Recognition of ribosomal protein uL24 by an antibody Fv

An arginine set between two phenylalanines marks a strand near the C-terminus of uL24, a protein of the large ribosomal subunit of Thermosipho melanesiensis. Nearby lie two pairs of cysteines and loops carrying both acidic and basic side chains.

The target sequence is MARKIKKGDTVKVLSGKDKGKTGEVVTVIPKEDKVVVRGVNIVKRHQRPNAQMRQGGIIEKEAPIYVCKVALVCPSCGQATRVGFRFLDDGRKVRYCKKCGEVIDK

The starting Fv is VH: QVQLVQSGAEVKKPGASVKVSCKASGYTFTYQEINWVRQAPGQGLEWMGWIDPYDGDTDYAQKVQGRVTMTADTSTSTAYMDLRSLRSDDTAVYYCARRREIGYHYYLDVWGQGTTVTVSS VL: DIVMTQTPLSLSVTPGQPASISCKSSQSLLNNRGKTALYWYLQKPGQPPQLLIYEASNRLSGVPDRFSGSGSGTDFTLKISRVEAEDVGIYYCMQMRRFPITFGQGTKVEIK

In silico complex, binder last:
């Protein structure tokens, strides 16, 4: 099954504490139906000292969010949209924006 | 050669339903969405909605939302538009049109011949 | 919804003379990738609409070069350099920038 949300997409959060925020998808976790979105679902973690961070402390990091809680922001029309699949004349399967009809993948 | 051939004219009474067919040939039916557009007598064109034959997904114009169902039968390469609870202002010629993409350009390039639906008491 | 407004609604033209049709949209038809989703159609008597111009200014293959489209943003023009008898019918502008797809009211072109 082709994936509707991919790494590098801009998405808008539809619900929850981050509703209305937009950000870039930095990671997709298919087995959990989750994505990690830059600037979204920030959690605080205690970081113990280690070889890469000699001073521990509280850090903030994006935690995964369910893919159903985000919508793709169409690069052509700028709207948060559902995604469909369409074939180009050469047989390639691409995503398209259900609000404006433009192809999302280039 | 790409064609969309529609079913014949229908005369209906208010409250009835009509189902218009649109048979596609000459291209891969699941690759391109079908839009439905109607034209009341002496009036302009009004978009009703579209169906994606690949996954059966649809979007309908608000004016007909709740009364229209668009479907596609991939085994026969035929799209259908079912309009229920007909009113006299549904009298129109109904067109199907495919939305094609070439080189990331989209347009409605091929239209069916039109199906006249008359709703009269 | 994006409202499309055509002027004039009717046009009588002497054969061989130019014709010009204006179409204005209530919102810009330019998308974030630089595409202008404006289309021109001709509906000849008794026929379905046929596409003439896509993306404001591109003639579809097979359309005579006497047809030209221009404009950007919200203001668009279709020109016919020399109107011929086969050009009679109703011209529509259409936008595909956003659903719902919307059309102008139409411009009826007749020969005097």
């Amino acid at each position: 099954m082709a994936r509707k949300i991919k790494k590098g997409d801009t998405v808008k959060v539809l619900s929850g504490k981050d509703k209305g925020k937009t950000g870039e998808v930095v990671t997709v976790i298919p087995k959990e139906d989750k994505v990690v979105v830059r600037g979204v679902n920030i959690v605080k973690r205690h970081q113990r000292p280690n070889a890469q961070m000699r001073q521990g402390g509280i850090i903030e990091k994006e935690a995964p969010i369910y893919v159903c809680k985000v919508a793709l922001v169409c690069p052509s029309c700028g709207q948060a949209t559902r995604v469909g699949f369409r074939f180009l004349d050469d047989g390639r399967k691409v995503r398209y924006c259900k609000k404006c009809g433009e192809v999302i993948d280039k | 050669q790409v064609q969309l051939v529609q079913s014949g004219a229908e005369v209906k009474k208010p409250g009835a339903s009509v189902k218009v067919s649109c048979k596609a040939s000459g291209y891969t039916f699941t690759y391109q969405e079908i839009n439905w557009v109607r034209q009341a007598p002496g009036q302009g064109l009004e978009w009703m909605g579209w169906i994606d034959p690949y996954d059966g997904d649809t979007d309908y114009a608000q004016k007909v939302q709740g009364r229209v169902t668009m479907t596609a039968d991939t085994s026969t390469s035929t799209a259908y538009m079912d309009l229920r609870s007909l009113r006299s202002d549904d009298t129109a010629v109904y067109y199907c049109a495919r939305r094609r993409e070439i080189g990331y350009h989209y347009y409605l390039d091929v239209w069916g011949q039109g199906t006249t639906v008359t709703v009269s008491s | 919804d994006i409202v499309m407004t055509q002027t004039p609604l009717s046009l009588s033209v002497t054969p061989g003379q130019p014709a010009s049709i204006s179409c204005k949209s209530s919102q810009s038809l330019l998308n974030n990738r630089g595409k202008t989703a404006l289309y021109w159609y001709l509906q000849k008597p008794g026929q379905p609409p046929q596409l003439l111009i896509y993306e404001a200014s591109n003639r579809l293959s097979g359309v005579p070069d006497r047809f030209s489209g221009s404009g950007s943003g919200t203001d668009f023009t279709l020109k016919i350099s020399r109107v011929e008898a086969e050009d009679v019918g109703i011209y529509y502008c259409m936008q595909m920038r956003r659903f719902p797809i919307t059309f102008g009211q139409g411009t009826k072109v007749e020969i005097k």

Every structure and every effect on binding described here is computed, and none has been tested by experiment. Binder residues are marked HC for the heavy chain or LC for the light chain, and unmarked residues belong to the target. Numbering runs sequentially along each chain. Each variant is made from the best design so far, called the parent.

The first variant combines HC D52N in CDR-H2 with LC N32G in CDR-L1. The starting Fv cannot be placed reliably on the target, so neither old residue has assignable contacts. Predicted binding goes up, and the variant becomes the parent. HC N52 hydrogen bonds to the backbone of F85, and LC G32 forms a main-chain hydrogen bond with S76. An amide can donate to a backbone carbonyl where a carboxylate cannot, which may help, although either edit could be responsible.

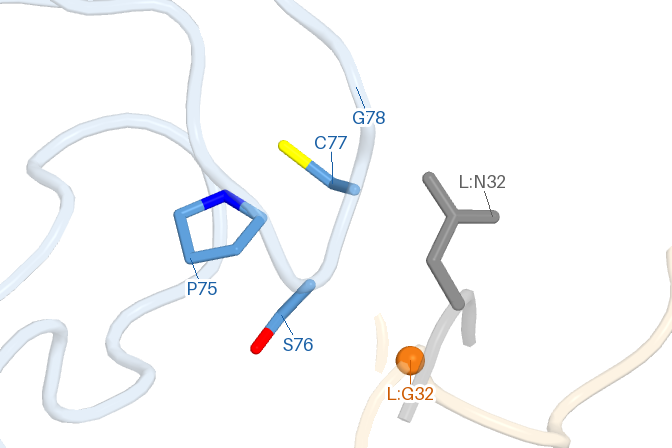
LC N32G beside P75, S76 and C77, with the old side chain gray, the new one orange and target residues blue. In every panel, a dashed line is a polar contact in that particular model; the text follows the consensus of the predictions, so the two can differ.

HC G103D in CDR-H3 comes with LC G32L. The HC glycine has no stable partner, while the LC glycine bonds to S76. Predicted affinity improves greatly, and both edits are kept. LC L32 preserves the main-chain bond and also rests against P75 and S76, whereas HC D103 still finds no lasting contact. Added nonpolar packing by the leucine is the simplest explanation, but contacts also shift along CDR-H3, so the aspartate may contribute indirectly.

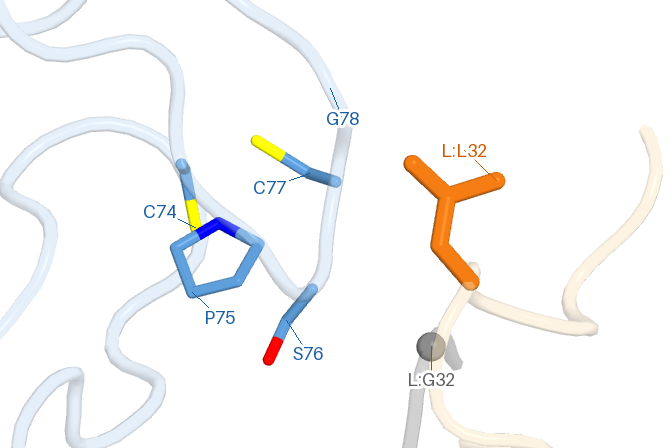
LC G32L beside the target segment from C74 to G78.

The next edits are HC Y54W and HC E101D. The tyrosine lies against F87 and K93 and hydrogen bonds to the latter; the glutamate touches L88 and bonds to the D89 backbone. Carrying both edits, the binder is expected to attach less firmly, and the parent stays. HC W54 keeps F87 but loses K93. HC D101 gains a salt bridge with R86, while HC Y106 loses its hold on V103. Either loss might outweigh the new ion pair.

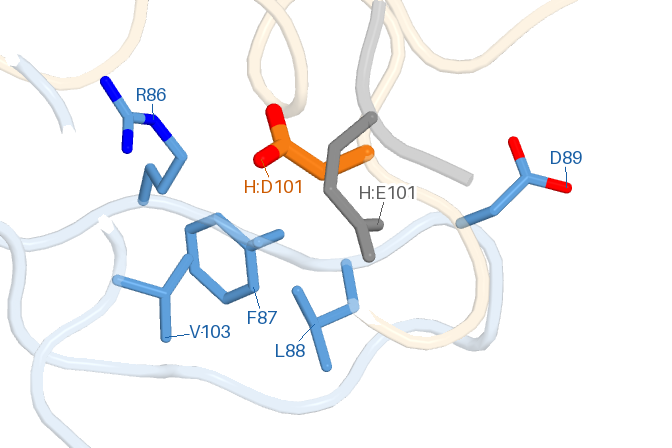
HC E101D with R86, L88, D89 and V103.

HC E33Y, in CDR-H1, replaces a glutamate that forms a salt bridge with R86. The computed verdict is detrimental, and the edit is dropped. The tyrosine lies against R86 and Y96 and hydrogen bonds to Y96, but it carries no charge. Since this edit stands alone, it suggests that balancing the target arginine matters more here than adding aromatic surface.

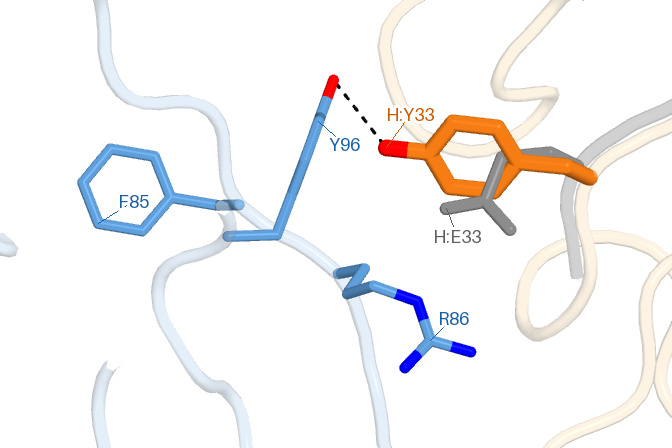
HC E33Y with F85, R86 and Y96.

LC R98I, in CDR-L3, changes an arginine that leans on Q79. Modelled binding rises, and the edit passes into the parent. The isoleucine touches both Q79 and K99. A compact, uncharged side chain can probably settle against the hydrocarbon stem of the target lysine more easily than another cation can.

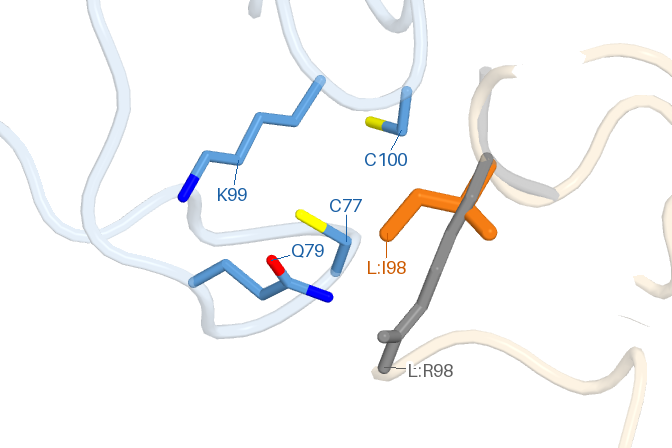
LC R98I with C77, Q79, K99 and C100.

HC Y31M is paired with LC M96L. The tyrosine contacts F87 and G91 and bonds through its backbone to R86, while the LC methionine only grazes C100. Predicted affinity is maintained, and the parent is retained. HC M31 keeps just the F87 contact, and LC L96 remains marginal. Covering F87 with a nonpolar group may be most of what HC position 31 needs to do.

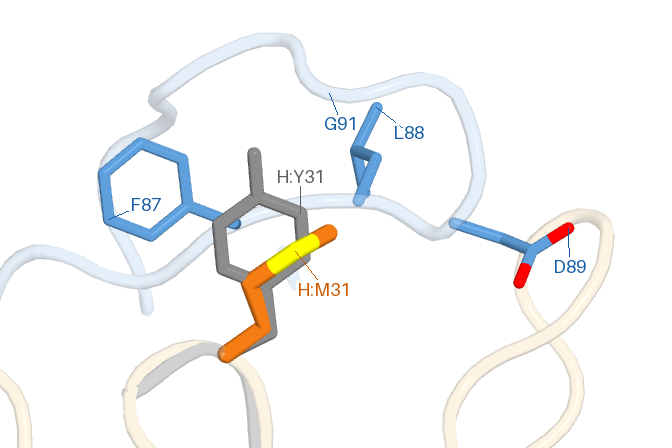
HC Y31M with F87, L88, D89 and G91.

HC R100H and HC Y104N both fall in CDR-H3. The arginine scarcely reaches D89, whereas the tyrosine spreads over L88, V103 and K106 and hydrogen bonds to R92. This variant is expected to attach about as firmly as the parent and is not adopted. HC H100 stays at the fringe of D89, and HC N104 only brushes E102, V103 and K106. The contacts do not explain why so much lost packing costs so little.

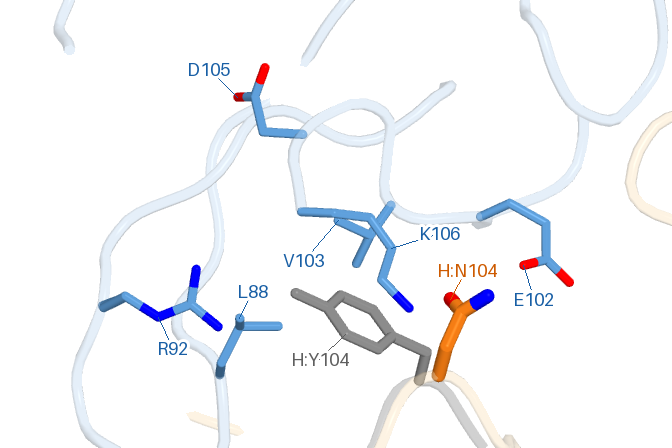
HC Y104N with L88, R92, V103 and K106.

LC R33Y and LC K35H alter two basic residues in CDR-L1. The arginine contacts P75 and K106 and bonds to the I104 backbone, and the lysine forms a salt bridge with E102. Both sit near the positive charge of K106. The prediction is strongly detrimental, and the parent stands. LC Y33 touches P75, S76 and K106 but lacks the backbone bond, and LC H35 loses E102. These polar interactions seem to be worth more than any relief from repulsion, though the cost cannot be divided between the edits.

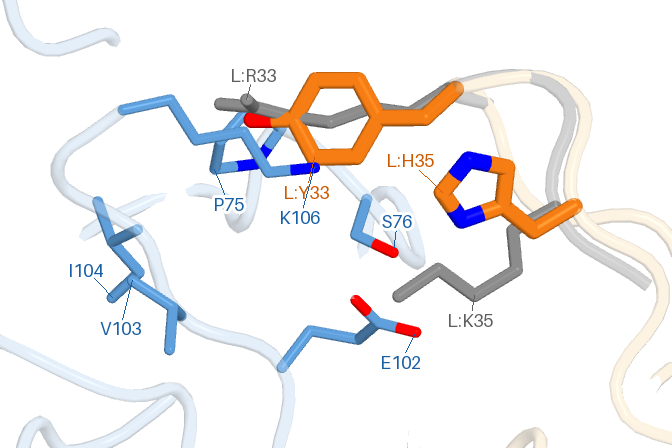
LC R33Y and LC K35H with P75, S76, E102, I104 and K106.

LC N31L and LC M96W replace an asparagine resting on S76 and the methionine at the edge of C100. Computed binding stays put, as does the parent. LC L31 reaches S76, C77 and E102, but even tryptophan makes little contact from LC position 96. The leucine's wider reach may be offset by placing hydrocarbon next to a carboxylate.

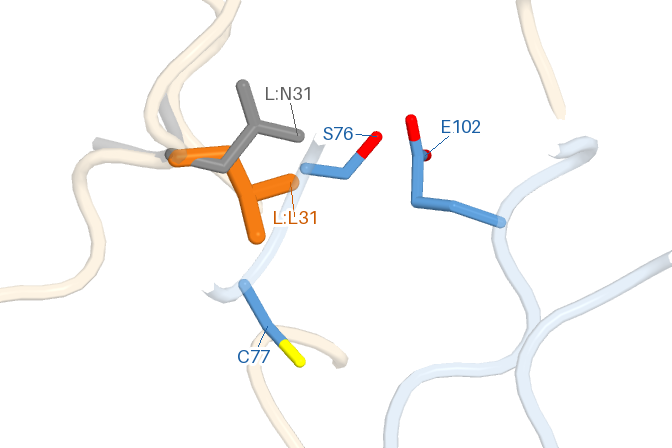
LC N31L with S76, C77 and E102.

HC E33D comes with LC I98F. In the parent, the glutamate pairs with R86 and the isoleucine touches Q79 and K99. Predicted affinity worsens, and neither edit is kept. HC D33 preserves the salt bridge, while LC F98 contacts C77 and Q79 and gives up K99. The ring may fit less well than isoleucine, or the shorter acid may displace CDR-H1, where HC Y31 loses its bond to R86.

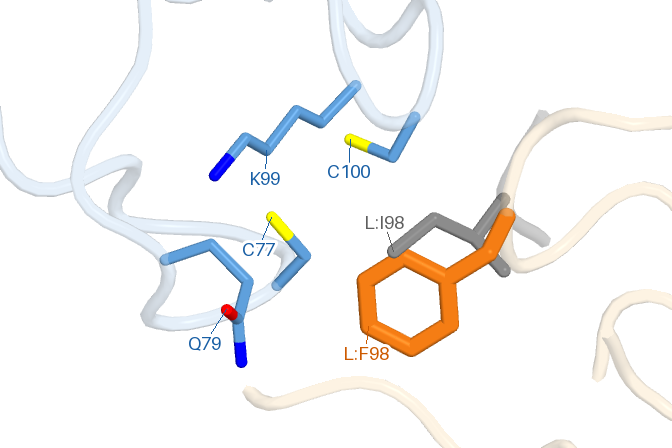
LC I98F with C77, Q79, K99 and C100.

Another variant joins LC K35H to LC I98K, changing the partner of E102 and the residue that lies on Q79 and K99. With these edits the binder is predicted to hold less firmly, so they are set aside. LC H35 has no persistent contact, and LC K98 retains only Q79. A lost salt bridge and a cation returned to the vicinity of K99 are both plausible causes.

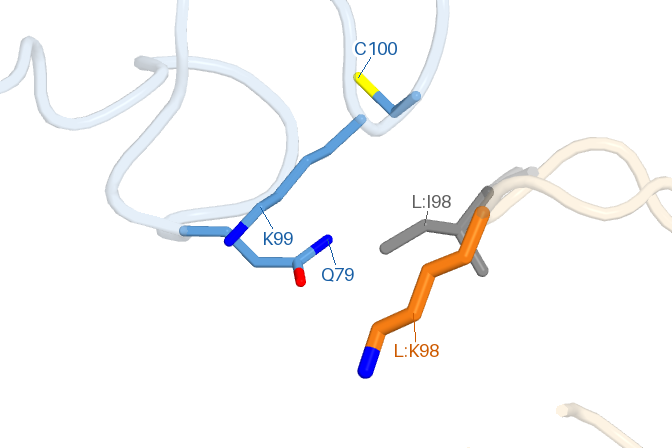
LC I98K with Q79, K99 and C100.

HC D59E is combined with LC R33Q. The aspartate only skims K98; the arginine contacts P75, K106 and the I104 backbone. The modelled effect is inconsequential, and the parent remains. HC E59 forms a salt bridge with R82, and LC Q33 lies on P75 and S76, bonding to the P75 backbone. Glutamine may substitute adequately by finding another backbone partner, or the new salt bridge may mask a loss.

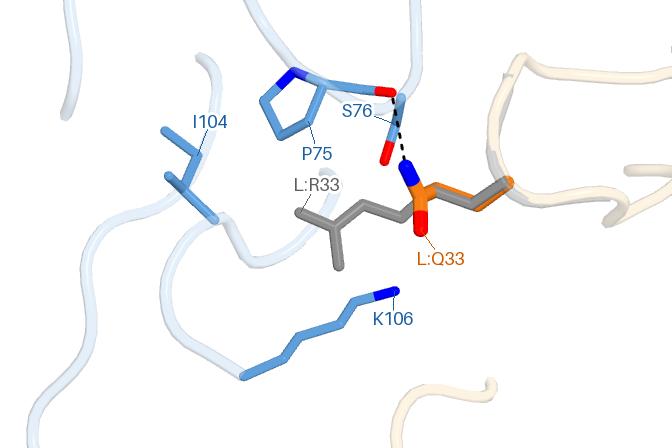
LC R33Q with P75, S76, I104 and K106.

HC E101D now accompanies LC I98R. The glutamate contacts L88 and the D89 backbone, and the isoleucine contacts Q79 and K99. Predicted binding goes down, and the variant is discarded. HC D101 still touches L88 and bonds to D89 through its own main chain, but LC R98 hardly engages either Q79 or K99. Undoing the earlier gain from isoleucine probably contributes, and the aspartate may add to the cost.

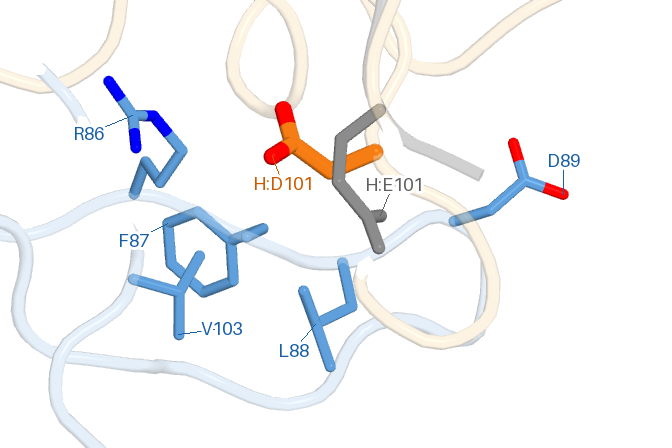
HC E101D beside R86, F87, L88 and D89.

HC R99S and HC Y104Q are tried together. The arginine lies on G101 and bonds to its backbone, close to the like charge of R86; the tyrosine contacts L88, R92, V103 and K106. Computed affinity worsens, leaving the parent in place. HC S99 makes no stable contact, and HC Q104 only grazes K106. Because an earlier variant tolerates asparagine at HC position 104, losing the arginine's grip on G101 is the likelier cause.

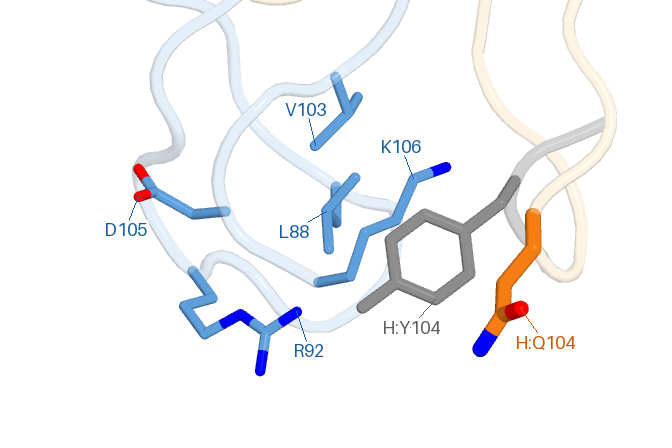
HC Y104Q with L88, R92, V103 and K106.

HC I102R and LC A37R replace an isoleucine that just reaches D89 and an alanine with no regular partner. Carrying the two arginines, the binder is expected to attach slightly more firmly, and this variant becomes the parent. HC R102 remains peripheral, but LC R37 forms a salt bridge with E102, which also gains a hydrogen bond from LC N31. Better pairing of E102 may supply the benefit, perhaps tempered by HC Y104 losing L88 and R92.

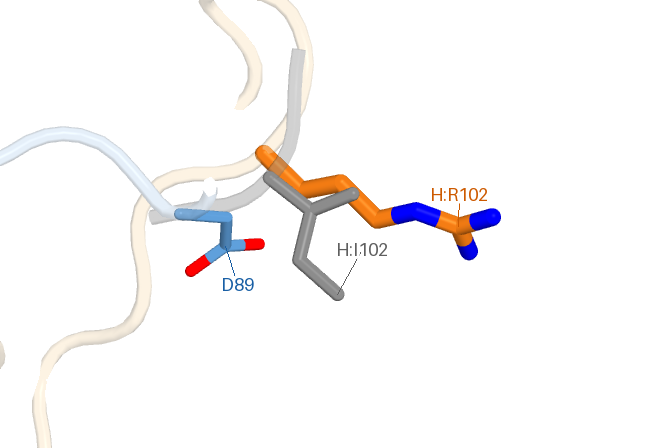
HC I102R beside D89.

HC E101D is next made alone. In this parent the glutamate has only faint contacts with R86, L88, D89 and V103. The predicted verdict is detrimental, and glutamate stays. Yet HC D101 forms a salt bridge with R86, touches L88 and makes a main-chain bond with D89. Elsewhere, HC Y31 loses its bond to R86, and packing lapses between HC Y54 and F85 and between HC R99 and G101. In this setting, the shorter acid seems to gain its contacts at the expense of the surrounding interface.

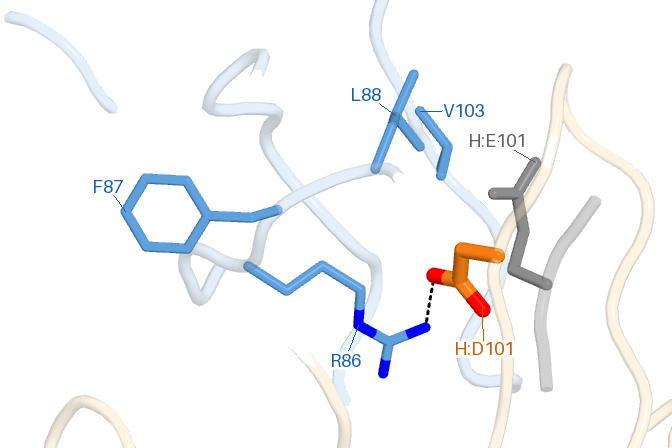
HC E101D with R86, F87, L88 and V103.

A further variant couples HC E101D with LC F99Y. The glutamate is loosely engaged, while the phenylalanine covers K99, C100 and G101 and shares a main-chain bond with K99. Modelled binding falls, and the parent is unchanged. LC Y99 keeps those contacts and adds K98, and HC D101 again pairs with R86 as HC Y31 loses its bond. The aspartate could account for the decline by itself, so the tyrosine's effect is unresolved.

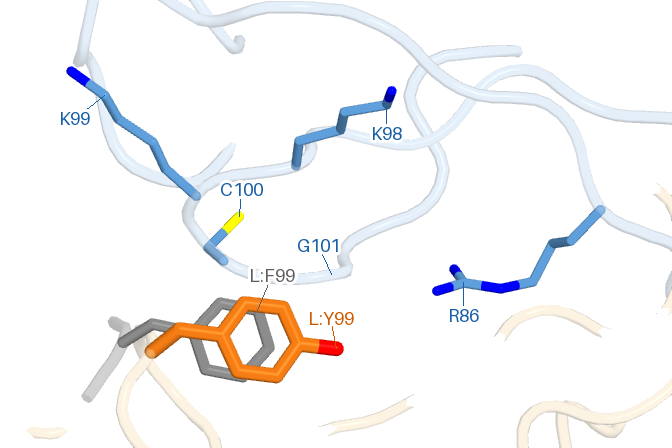
LC F99Y with K98, K99, C100 and G101.

HC R100N and LC R97L replace two arginines. The first now forms a salt bridge with D89, and the second lightly touches C77 and C100. Predicted affinity is maintained, and the edits are not carried forward. HC N100 loses contact with the target, and LC L97 only brushes C100. The salt bridge appears dispensable, perhaps because HC E101 regains a bond to the D89 backbone.

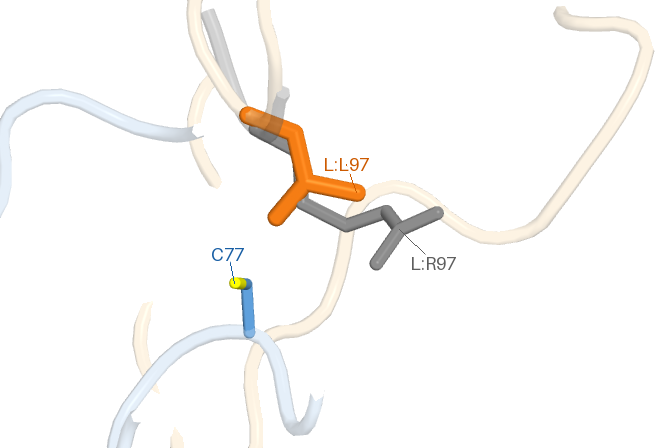
LC R97L beside C77.

HC R100S is paired with HC E101D, changing the partner of D89 and the loosely engaged glutamate beside it. The binder is expected to attach with about equal firmness, and the parent is kept. HC S100 has no lasting contact, and HC D101 pairs with R86 while lying near the like charge of D89. The penalty seen with the aspartate alone is absent. A small neighbour may let the loop accommodate it, although the contacts do not establish this.

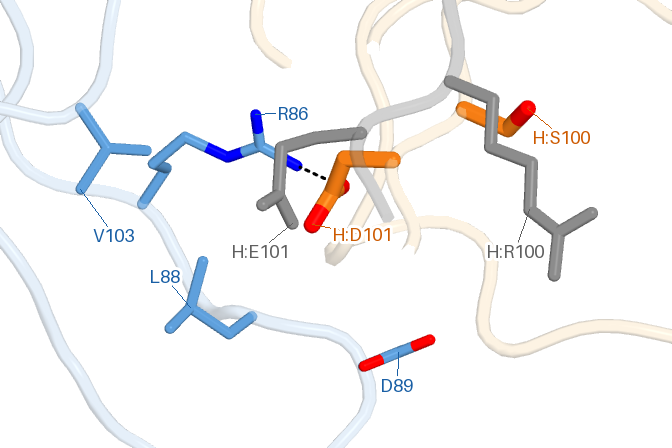
HC E101D and HC R100S with R86, L88, D89 and V103.

The best design overall carries HC D52N, HC I102R, HC G103D, LC N32L (by way of glycine), LC A37R and LC R98I. It is predicted to bind far better than the starting Fv, and its interface is modelled with confidence.

Its sequence is VH: QVQLVQSGAEVKKPGASVKVSCKASGYTFTYQEINWVRQAPGQGLEWMGWINPYDGDTDYAQKVQGRVTMTADTSTSTAYMDLRSLRSDDTAVYYCARRRERDYHYYLDVWGQGTTVTVSS VL: DIVMTQTPLSLSVTPGQPASISCKSSQSLLNLRGKTRLYWYLQKPGQPPQLLIYEASNRLSGVPDRFSGSGSGTDFTLKISRVEAEDVGIYYCMQMRIFPITFGQGTKVEIK

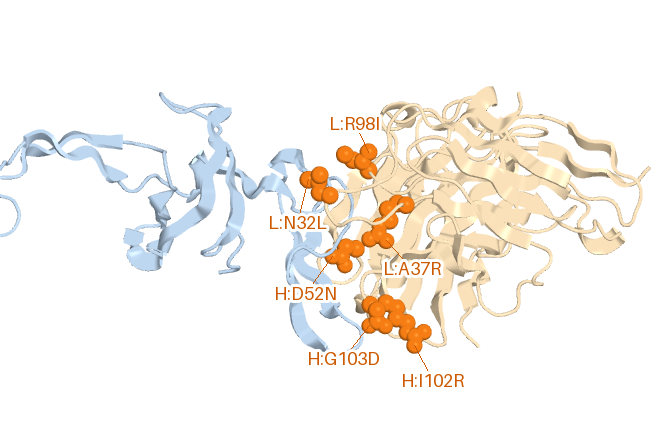
The final complex, with the target pale blue, the binder pale orange and side chains that differ from the start as orange spheres.

Around R86, the predictions favor an acid at HC position 33, preferably glutamate, with nonpolar cover for F87 from HC Y31 and HC Y54. An amide at HC position 52 bonds to the F85 backbone and Y96, supported by HC W50 against Y96 and HC D57 paired with K98. In CDR-H3, HC R99 and HC Y106 hold the backbone at G101 and V103, and the arginine appears worth keeping despite its closeness to R86.

On the light chain, the favored design has aliphatic side chains near the target's cysteines: leucine at LC position 32 against S76, and isoleucine at LC position 98 against C77 and Q79. The ring of LC F99 covers K99 through G101, a hydrogen bond donor at LC position 33 meets the target backbone, and a basic residue in CDR-L1 pairs with E102.

The predictions disfavor tyrosine at HC position 33, a cation at LC position 98, and aspartate at HC position 101 while HC R100 remains. Combining LC R33Y with LC K35H gives the largest predicted loss. Extra contacts at one residue are a poor guide on this surface unless the rest of the interface keeps its own.